# Reading a FliT minibinder, one side chain at a time

The target is the flagellar protein FliT from Clostridium: MNELLKEYKDTSLSMVEKVKREEDISSFLKKRDSIINEINSLDIDKQIICDEIKALNIIEIEDELEKLIKNNMLNVKKEIKKIKQSREAYKRYADFNGNALIFSTKR

The starting design is a 67-residue minibinder: MKTYEENFAEYRKRFLENGWPPKQVDALLSVVGPKAKLRAMLNGLTKEEFEELAGRDFSQAFDDVVN

A model of the two together, with the target as the first chain:
């Protein structure tokens, strides 16, 4: 009956574990939207949907997942700030040597 | 009023212009978006109310990370 919401929950839990392990979640990115779209297409009584979302603790899992992703991004921001400070020292030195500074930031 | 899709695309563009890697941006927005849809269902929001909520959620996520 609520197999779609159980699939949504299971997907979210897999994403939480992947994020904690700093693993790629690209394969999950559209799956949850697709599940929501399918639920909306079924014209189900919204109260039934709401009761199941609450029973499965889906919002709590969503809050944790968002928090984990934001924390990872904030850690990257701190690392970029440290690199930027080091780059300013190198930039002053490199400018006096007349060579263009070459960066490769892609992974 | 901007639609959900317009807000999503606008904030994705803003994140990328701020130098964030596409993988992290897509990860964050793939959580913020569906969460806003679930919250709209839980609170019985009209389409207009949902689109305002989603816009605020995208804006808040941007502010939390960028600022």

The site on FliT is mostly helical and mixes oily surfaces with charged ones. The binder's second helix supplies most of the contacts, reaching from target Met73 and Ile69, past the acidic Glu62, Asp63 and Glu66, to Cys50 and Ile53. Target Leu29, Arg32, Asp33 and Ile36 run alongside it. The binder's first helix, the loop after it and its third helix gather around target Lys70, Met73 and Lys77.

All structures here are modeled, and the effects on binding are estimates that no experiment has tested. Each round changes one binder residue in the parent sequence, meaning the best design so far, and only a predicted improvement is carried forward.

## The far half of the second helix

Problem 1. Where does the leucine 38 to valine variant land relative to the parent sequence?

Solution. On par in predicted binding, so Leu38 stays. Leucine rests against target Tyr8, Ile36, Ile59 and Glu62. The shorter valine keeps Tyr8 and trades the others for Ile53, while binder Pro34 gains contact with target Arg32. This spot seems to accommodate either oily side chain.

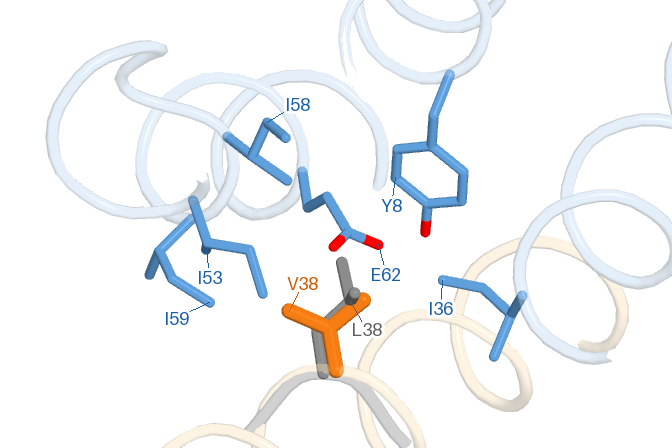
Leucine 38 to valine is shown with the old side chain in gray, the new one in orange, and target residues including Tyr8, Ile36, Ile53 and Ile59 in blue. Each close-up shows one of several predicted models, with close polar atoms joined by dashes; the text follows the consensus of the predictions, so the two can differ.

Problem 2. What does lysine 35 to arginine do to the binder's affinity for FliT?

Solution. It lowers the predicted affinity, and Lys35 stays. Both side chains lie against target Glu62 and form salt bridges, or pairings of opposite charges, with Asp63 and Glu66. The unchanged contacts leave the decline unexplained.

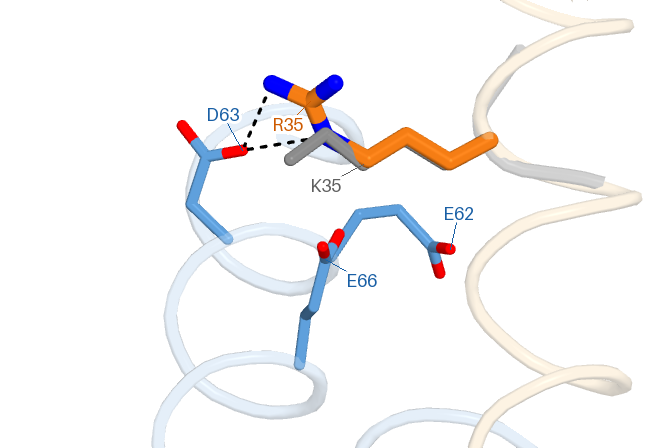
Lysine 35 to arginine appears beside target Glu62, Asp63 and Glu66.

## The end of the third helix

Problem 3. Is the valine 66 to leucine variant better, worse or tied?

Solution. Better, by prediction, so Leu66 joins the parent sequence. Before and after, this residue makes a backbone hydrogen bond to target Lys77. Leucine generally suits a helix better than valine does and may steady the binder's tail, though the contacts themselves offer no reason for the gain.

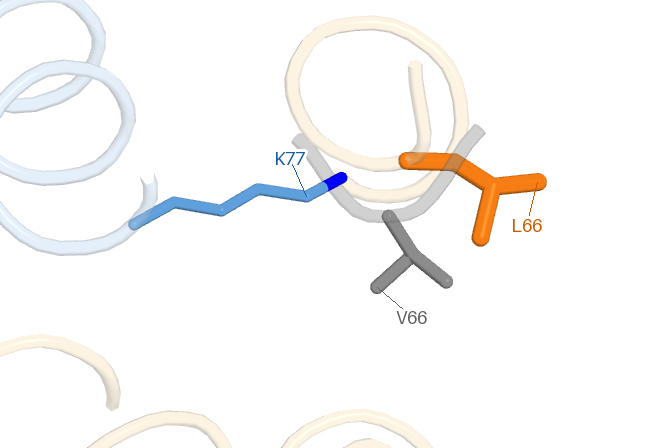
Valine 66 to leucine is shown with target Lys77.

## The middle of the second helix

Problem 4. What does valine 31 to tyrosine mean for binding?

Solution. Decline, and a large one in the prediction, so Val31 stays. Valine nestles against target Leu65, Glu66 and Ile69. Tyrosine keeps these, reaches Leu29 and hydrogen bonds to Glu62, but the binder shifts on the target.

Binder Trp20 and Pro34 gain contacts, while Phe15 and Gln24 lose target Met73 and binder Ala27 loses target Ile25. The ring is probably too large to fit without disturbing the rest of the interface.

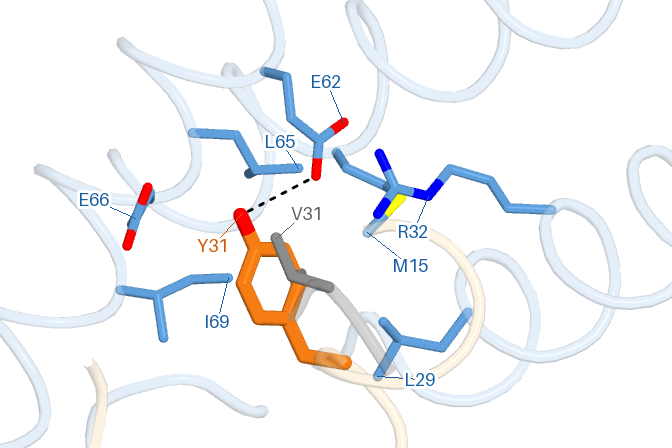
Valine 31 to tyrosine appears among target Leu29, Glu62, Leu65, Glu66 and Ile69.

Problem 5. Suppose we change proline 34 to arginine. Does the design become a poorer binder?

Solution. No, it is predicted to be a better one, and Arg34 is carried forward. Proline only grazes the target, whereas arginine forms a salt bridge with target Asp33 and leans on Ile36.

Elsewhere, binder Met41 gains target Lys46 and Cys50, while binder Lys37 gives up its own bridge to Asp33, among other adjustments. The direct contacts plausibly help, as may removing a proline, which tends to strain a helix.

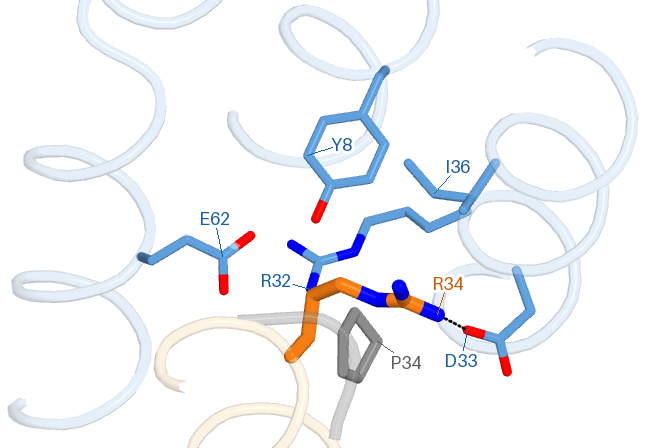
Proline 34 to arginine is shown near target Tyr8, Arg32, Asp33 and Ile36.

Problem 6. Where does arginine 34 to tyrosine place the design against the parent sequence?

Solution. About level in modeled binding, so Arg34 remains. Tyrosine replaces the salt bridge to target Asp33 with a hydrogen bond and lies against both Asp33 and Ile36, while some contacts elsewhere rearrange. A positive charge is apparently optional here.

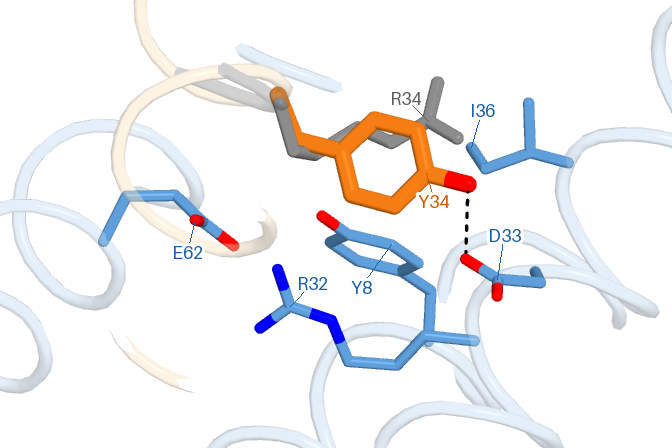
Arginine 34 to tyrosine appears with target Arg32, Asp33 and Ile36.

Problem 7. How does arginine 34 to glutamate affect affinity?

Solution. Predicted affinity falls sharply, and the change is dropped. Glutamate hydrogen bonds to target Tyr8 and pairs with Arg32, but it loses Ile36 and puts a negative charge beside Asp33, arginine's former partner. Binder Met41 also loses target Lys46 and Cys50. Repulsion and lost packing likely outweigh the new bonds.

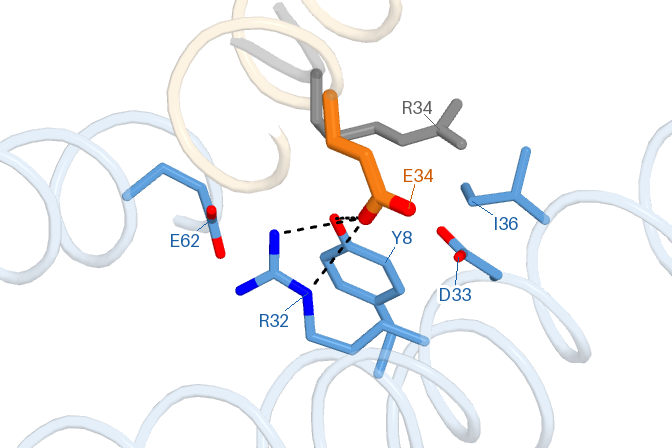
Arginine 34 to glutamate is drawn beside target Tyr8, Arg32, Asp33 and Ile36.

Problem 8. Which tag fits arginine 34 to lysine: better, worse or tie?

Solution. Worse in predicted binding, so the parent sequence keeps Arg34. Lysine preserves the bridge to target Asp33 and the contact with Ile36. Binder Leu38 gains target Tyr8, and binder Met41 loses target Lys46 and Cys50. The contacts give no firm explanation, but charge alone seems insufficient, and arginine's broad, flat tip may fit better than lysine's compact one.

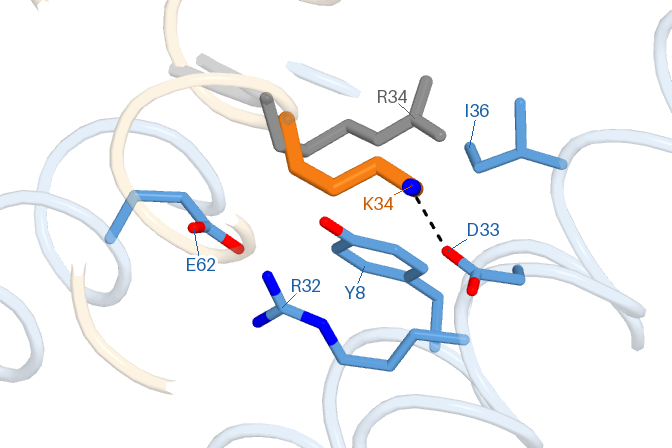
Arginine 34 to lysine is shown alongside target Arg32, Asp33 and Ile36.

## The start of the second helix and the binder's tail

Problem 9. What verdict describes the effect of lysine 23 to glycine on binding?

Solution. Negligible, according to the prediction, and Lys23 stays. Lysine forms a salt bridge with Asp24 in a target loop, while glycine makes no lasting contact. The bridge may be worth little because water competes well for charges at the edge of an interface.

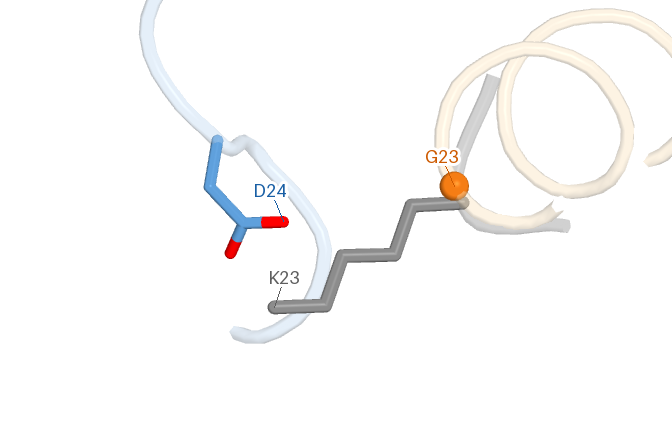
Lysine 23 to glycine appears with target Asp24.

Problem 10. Would changing valine 65 to alanine make this a poorer binder?

Solution. No, it is expected to bind about as well, and Val65 is retained. Alanine gives up valine's packing against target Lys70 and Met73 but keeps the backbone hydrogen bond to Lys77. That packing appears to contribute little.

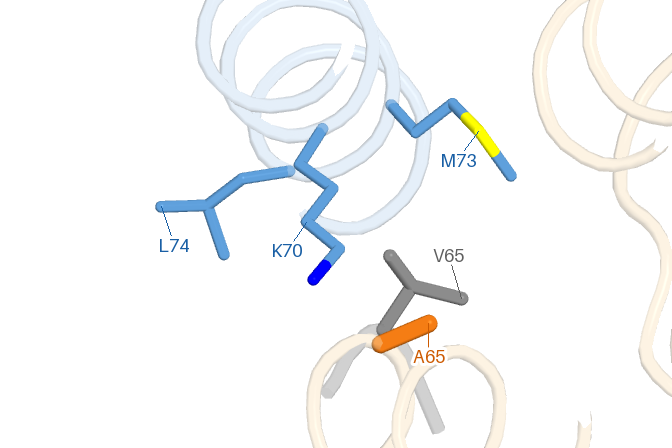
Valine 65 to alanine is shown near target Lys70, Met73 and Leu74.

Problem 11. Where does the aspartate 64 to leucine variant rank beside the parent sequence?

Solution. Below it in predicted binding, so Asp64 stays. Both residues touch target Lys70, but only aspartate can form a salt bridge with it. Binder Val65 also loses its contact with that lysine, although binder Asn67 adds a backbone hydrogen bond to target Lys77. This charge pair seems to matter more than the one at binder position 23.

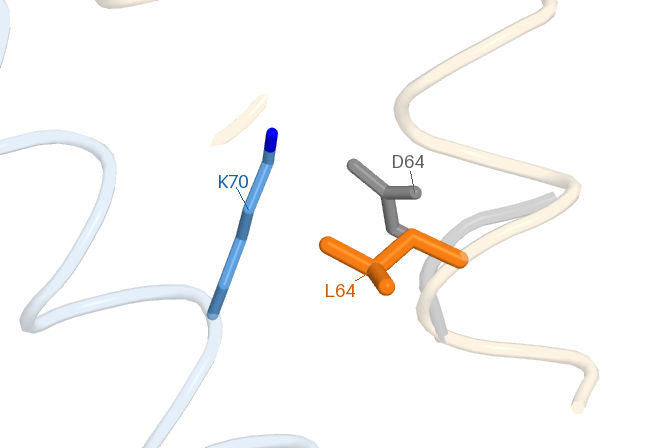
Aspartate 64 to leucine is drawn with target Lys70.

## Around target Ile69 and Met73

Problem 12. What does valine 31 to lysine do to affinity for the target?

Solution. It greatly lowers the predicted affinity, and Val31 remains. The variant cannot be placed reliably on FliT, so there are no new contacts to interpret. Since valine sits against target Leu65, Glu66 and Ile69, a reasonable guess is that a long, charged side chain is costly to bury here, even with an acid nearby.

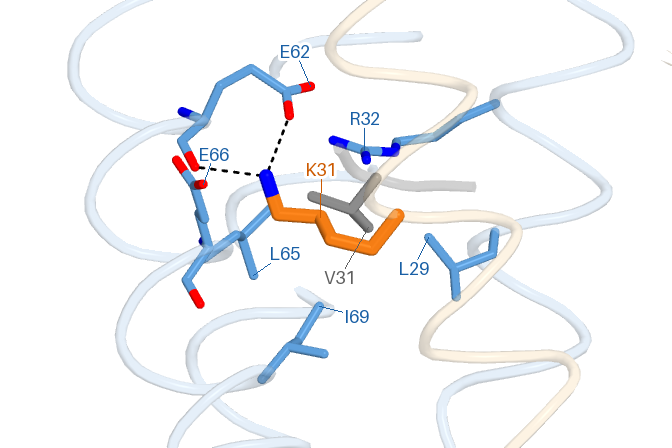
Valine 31 to lysine is shown with target Leu29, Leu65, Glu66 and Ile69.

Problem 13. Better, worse or tie: how does tryptophan 20 to leucine fare?

Solution. Better in modeled binding, and Leu20 enters the parent sequence. From the binder's loop, tryptophan touches target Met73 and Lys77, whereas leucine touches only Met73. Binder Leu66 now packs against target Lys77 in place of its backbone hydrogen bond. The smaller loop residue may let the loop and tail settle more comfortably around this target helix.

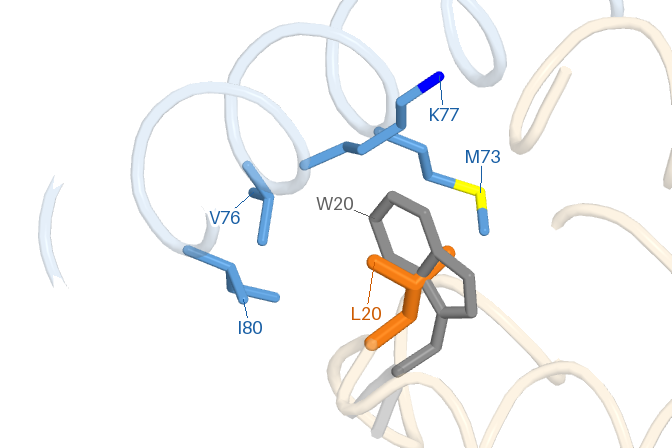
Tryptophan 20 to leucine appears beside target Met73, Val76, Lys77 and Ile80.

Problem 14. What consequence does leucine 28 to phenylalanine have for binding?

Solution. None, or nearly none, is predicted, so Leu28 stays. Either residue on the second helix meets target Ile69, Lys70 and Met73. Other contacts reshuffle, with binder Leu20 moving from target Met73 to Val76, for example. There seems to be room for a ring, but no net reward.

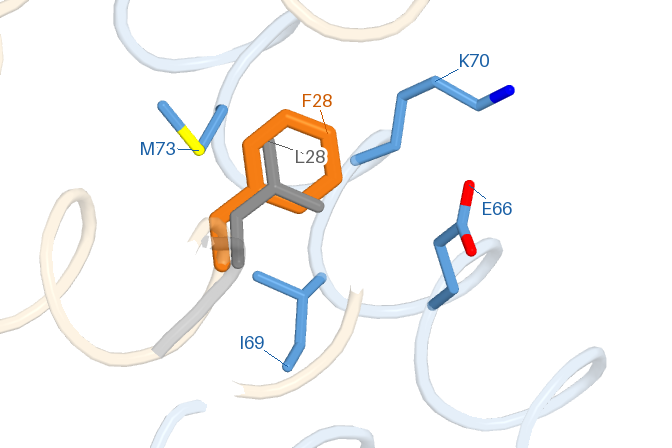
Leucine 28 to phenylalanine is shown among target Glu66, Ile69, Lys70 and Met73.

## Facing target Asp24 through Ile36

Problem 15. Suppose the change is arginine 34 to histidine. Does binding suffer?

Solution. No, it is predicted to be about as good, and Arg34 stays. In place of the salt bridge, histidine hydrogen bonds to target Arg32 and Asp33, and it lies against both as well as Leu29 and Ile36. Binder Met41 loses target Ile49 and Cys50, so its contacts alone probably do not decide these rounds. Arginine, tyrosine and histidine all offer Asp33 a flat group that can hydrogen bond, which may be why they tie.

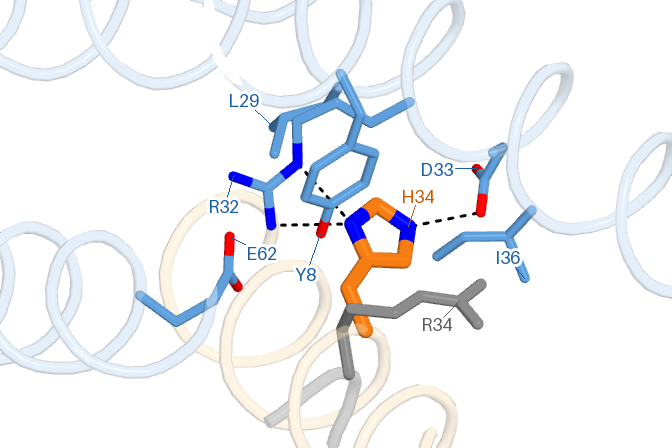
Arginine 34 to histidine appears with target Leu29, Arg32, Asp33 and Ile36.

Problem 16. Where does lysine 23 to threonine land relative to the parent sequence?

Solution. On par in the prediction, leaving Lys23 in place. Lysine touches target Asp24 and pairs with its charge, while threonine only brushes it. As with glycine, losing the bridge appears to cost little.

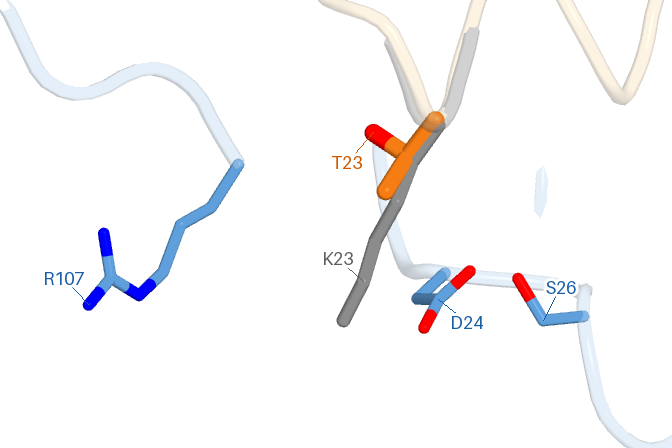
Lysine 23 to threonine is drawn near target Asp24, Ser26 and Arg107.

## The third helix beside target Lys77

Problem 17. What happens to affinity on changing valine 65 to tryptophan?

Solution. Computed affinity drops steeply, and Val65 stays. Tryptophan lies against target Met73, Leu74 and Lys77 and adds a hydrogen bond to the backbone of Met73, but it loses valine's contact with Lys70. Its binder neighbors lose packing too, Asp64 against target Lys70 and Leu66 against target Lys77. The bulky ring probably makes its own contacts by unseating the tail.

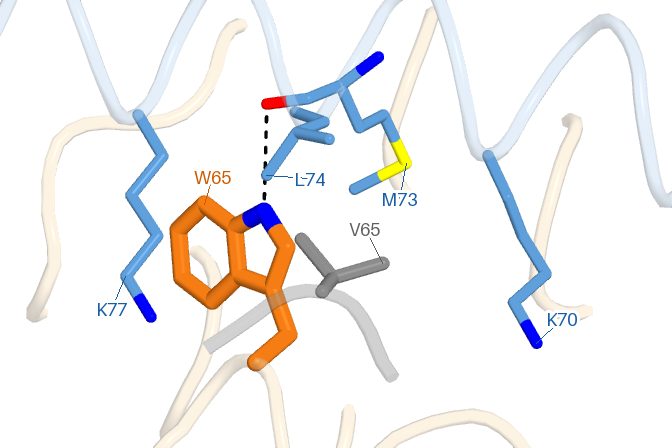
Valine 65 to tryptophan is shown beside target Lys70, Met73, Leu74 and Lys77.

## What FliT wants from a binder

The best design combines valine 66 to leucine, proline 34 to arginine and tryptophan 20 to leucine. Its interface is modeled with confidence, and it is predicted to bind far better than the starting design.

Its sequence is: MKTYEENFAEYRKRFLENGLPPKQVDALLSVVGRKAKLRAMLNGLTKEEFEELAGRDFSQAFDDVLN

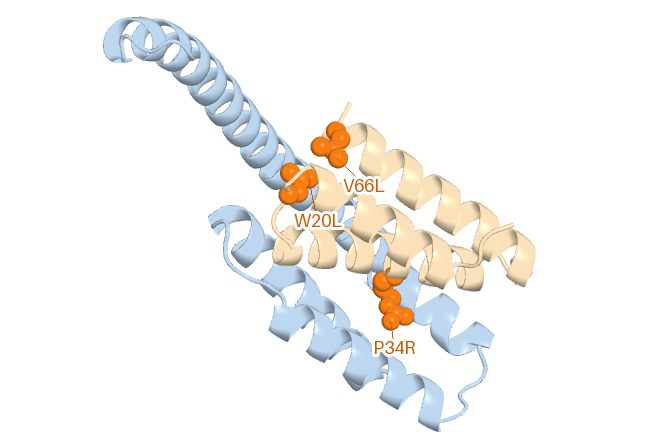
The whole complex shows FliT in pale blue and the binder in pale orange, with side chains that differ from the start as orange spheres.

The predictions favor a second helix that lays oily side chains along the target. Binder position 31 is demanding, with compact valine far ahead of tyrosine or lysine. Position 28 accepts leucine or phenylalanine, and position 38 leucine or valine. Binder Phe15, Met41 and Leu42 extend the packing, though no round tests them.

Among the polar contacts, the predictions favor arginine, tyrosine or histidine at binder position 34, bonding to target Asp33 while covering Ile36. Proline, lysine and especially glutamate do less well. Lysine is preferred to arginine at binder position 35, facing target Asp63 and Glu66, and aspartate to leucine at binder position 64, facing target Lys70. Binder position 23 can do without its charge.

Near target Met73 and Lys77, the predictions favor moderate size: leucine at binder positions 20 and 66, and valine or alanine at 65. Above all, they argue against large rings at positions 31 and 65, where new local contacts come with losses elsewhere in the interface.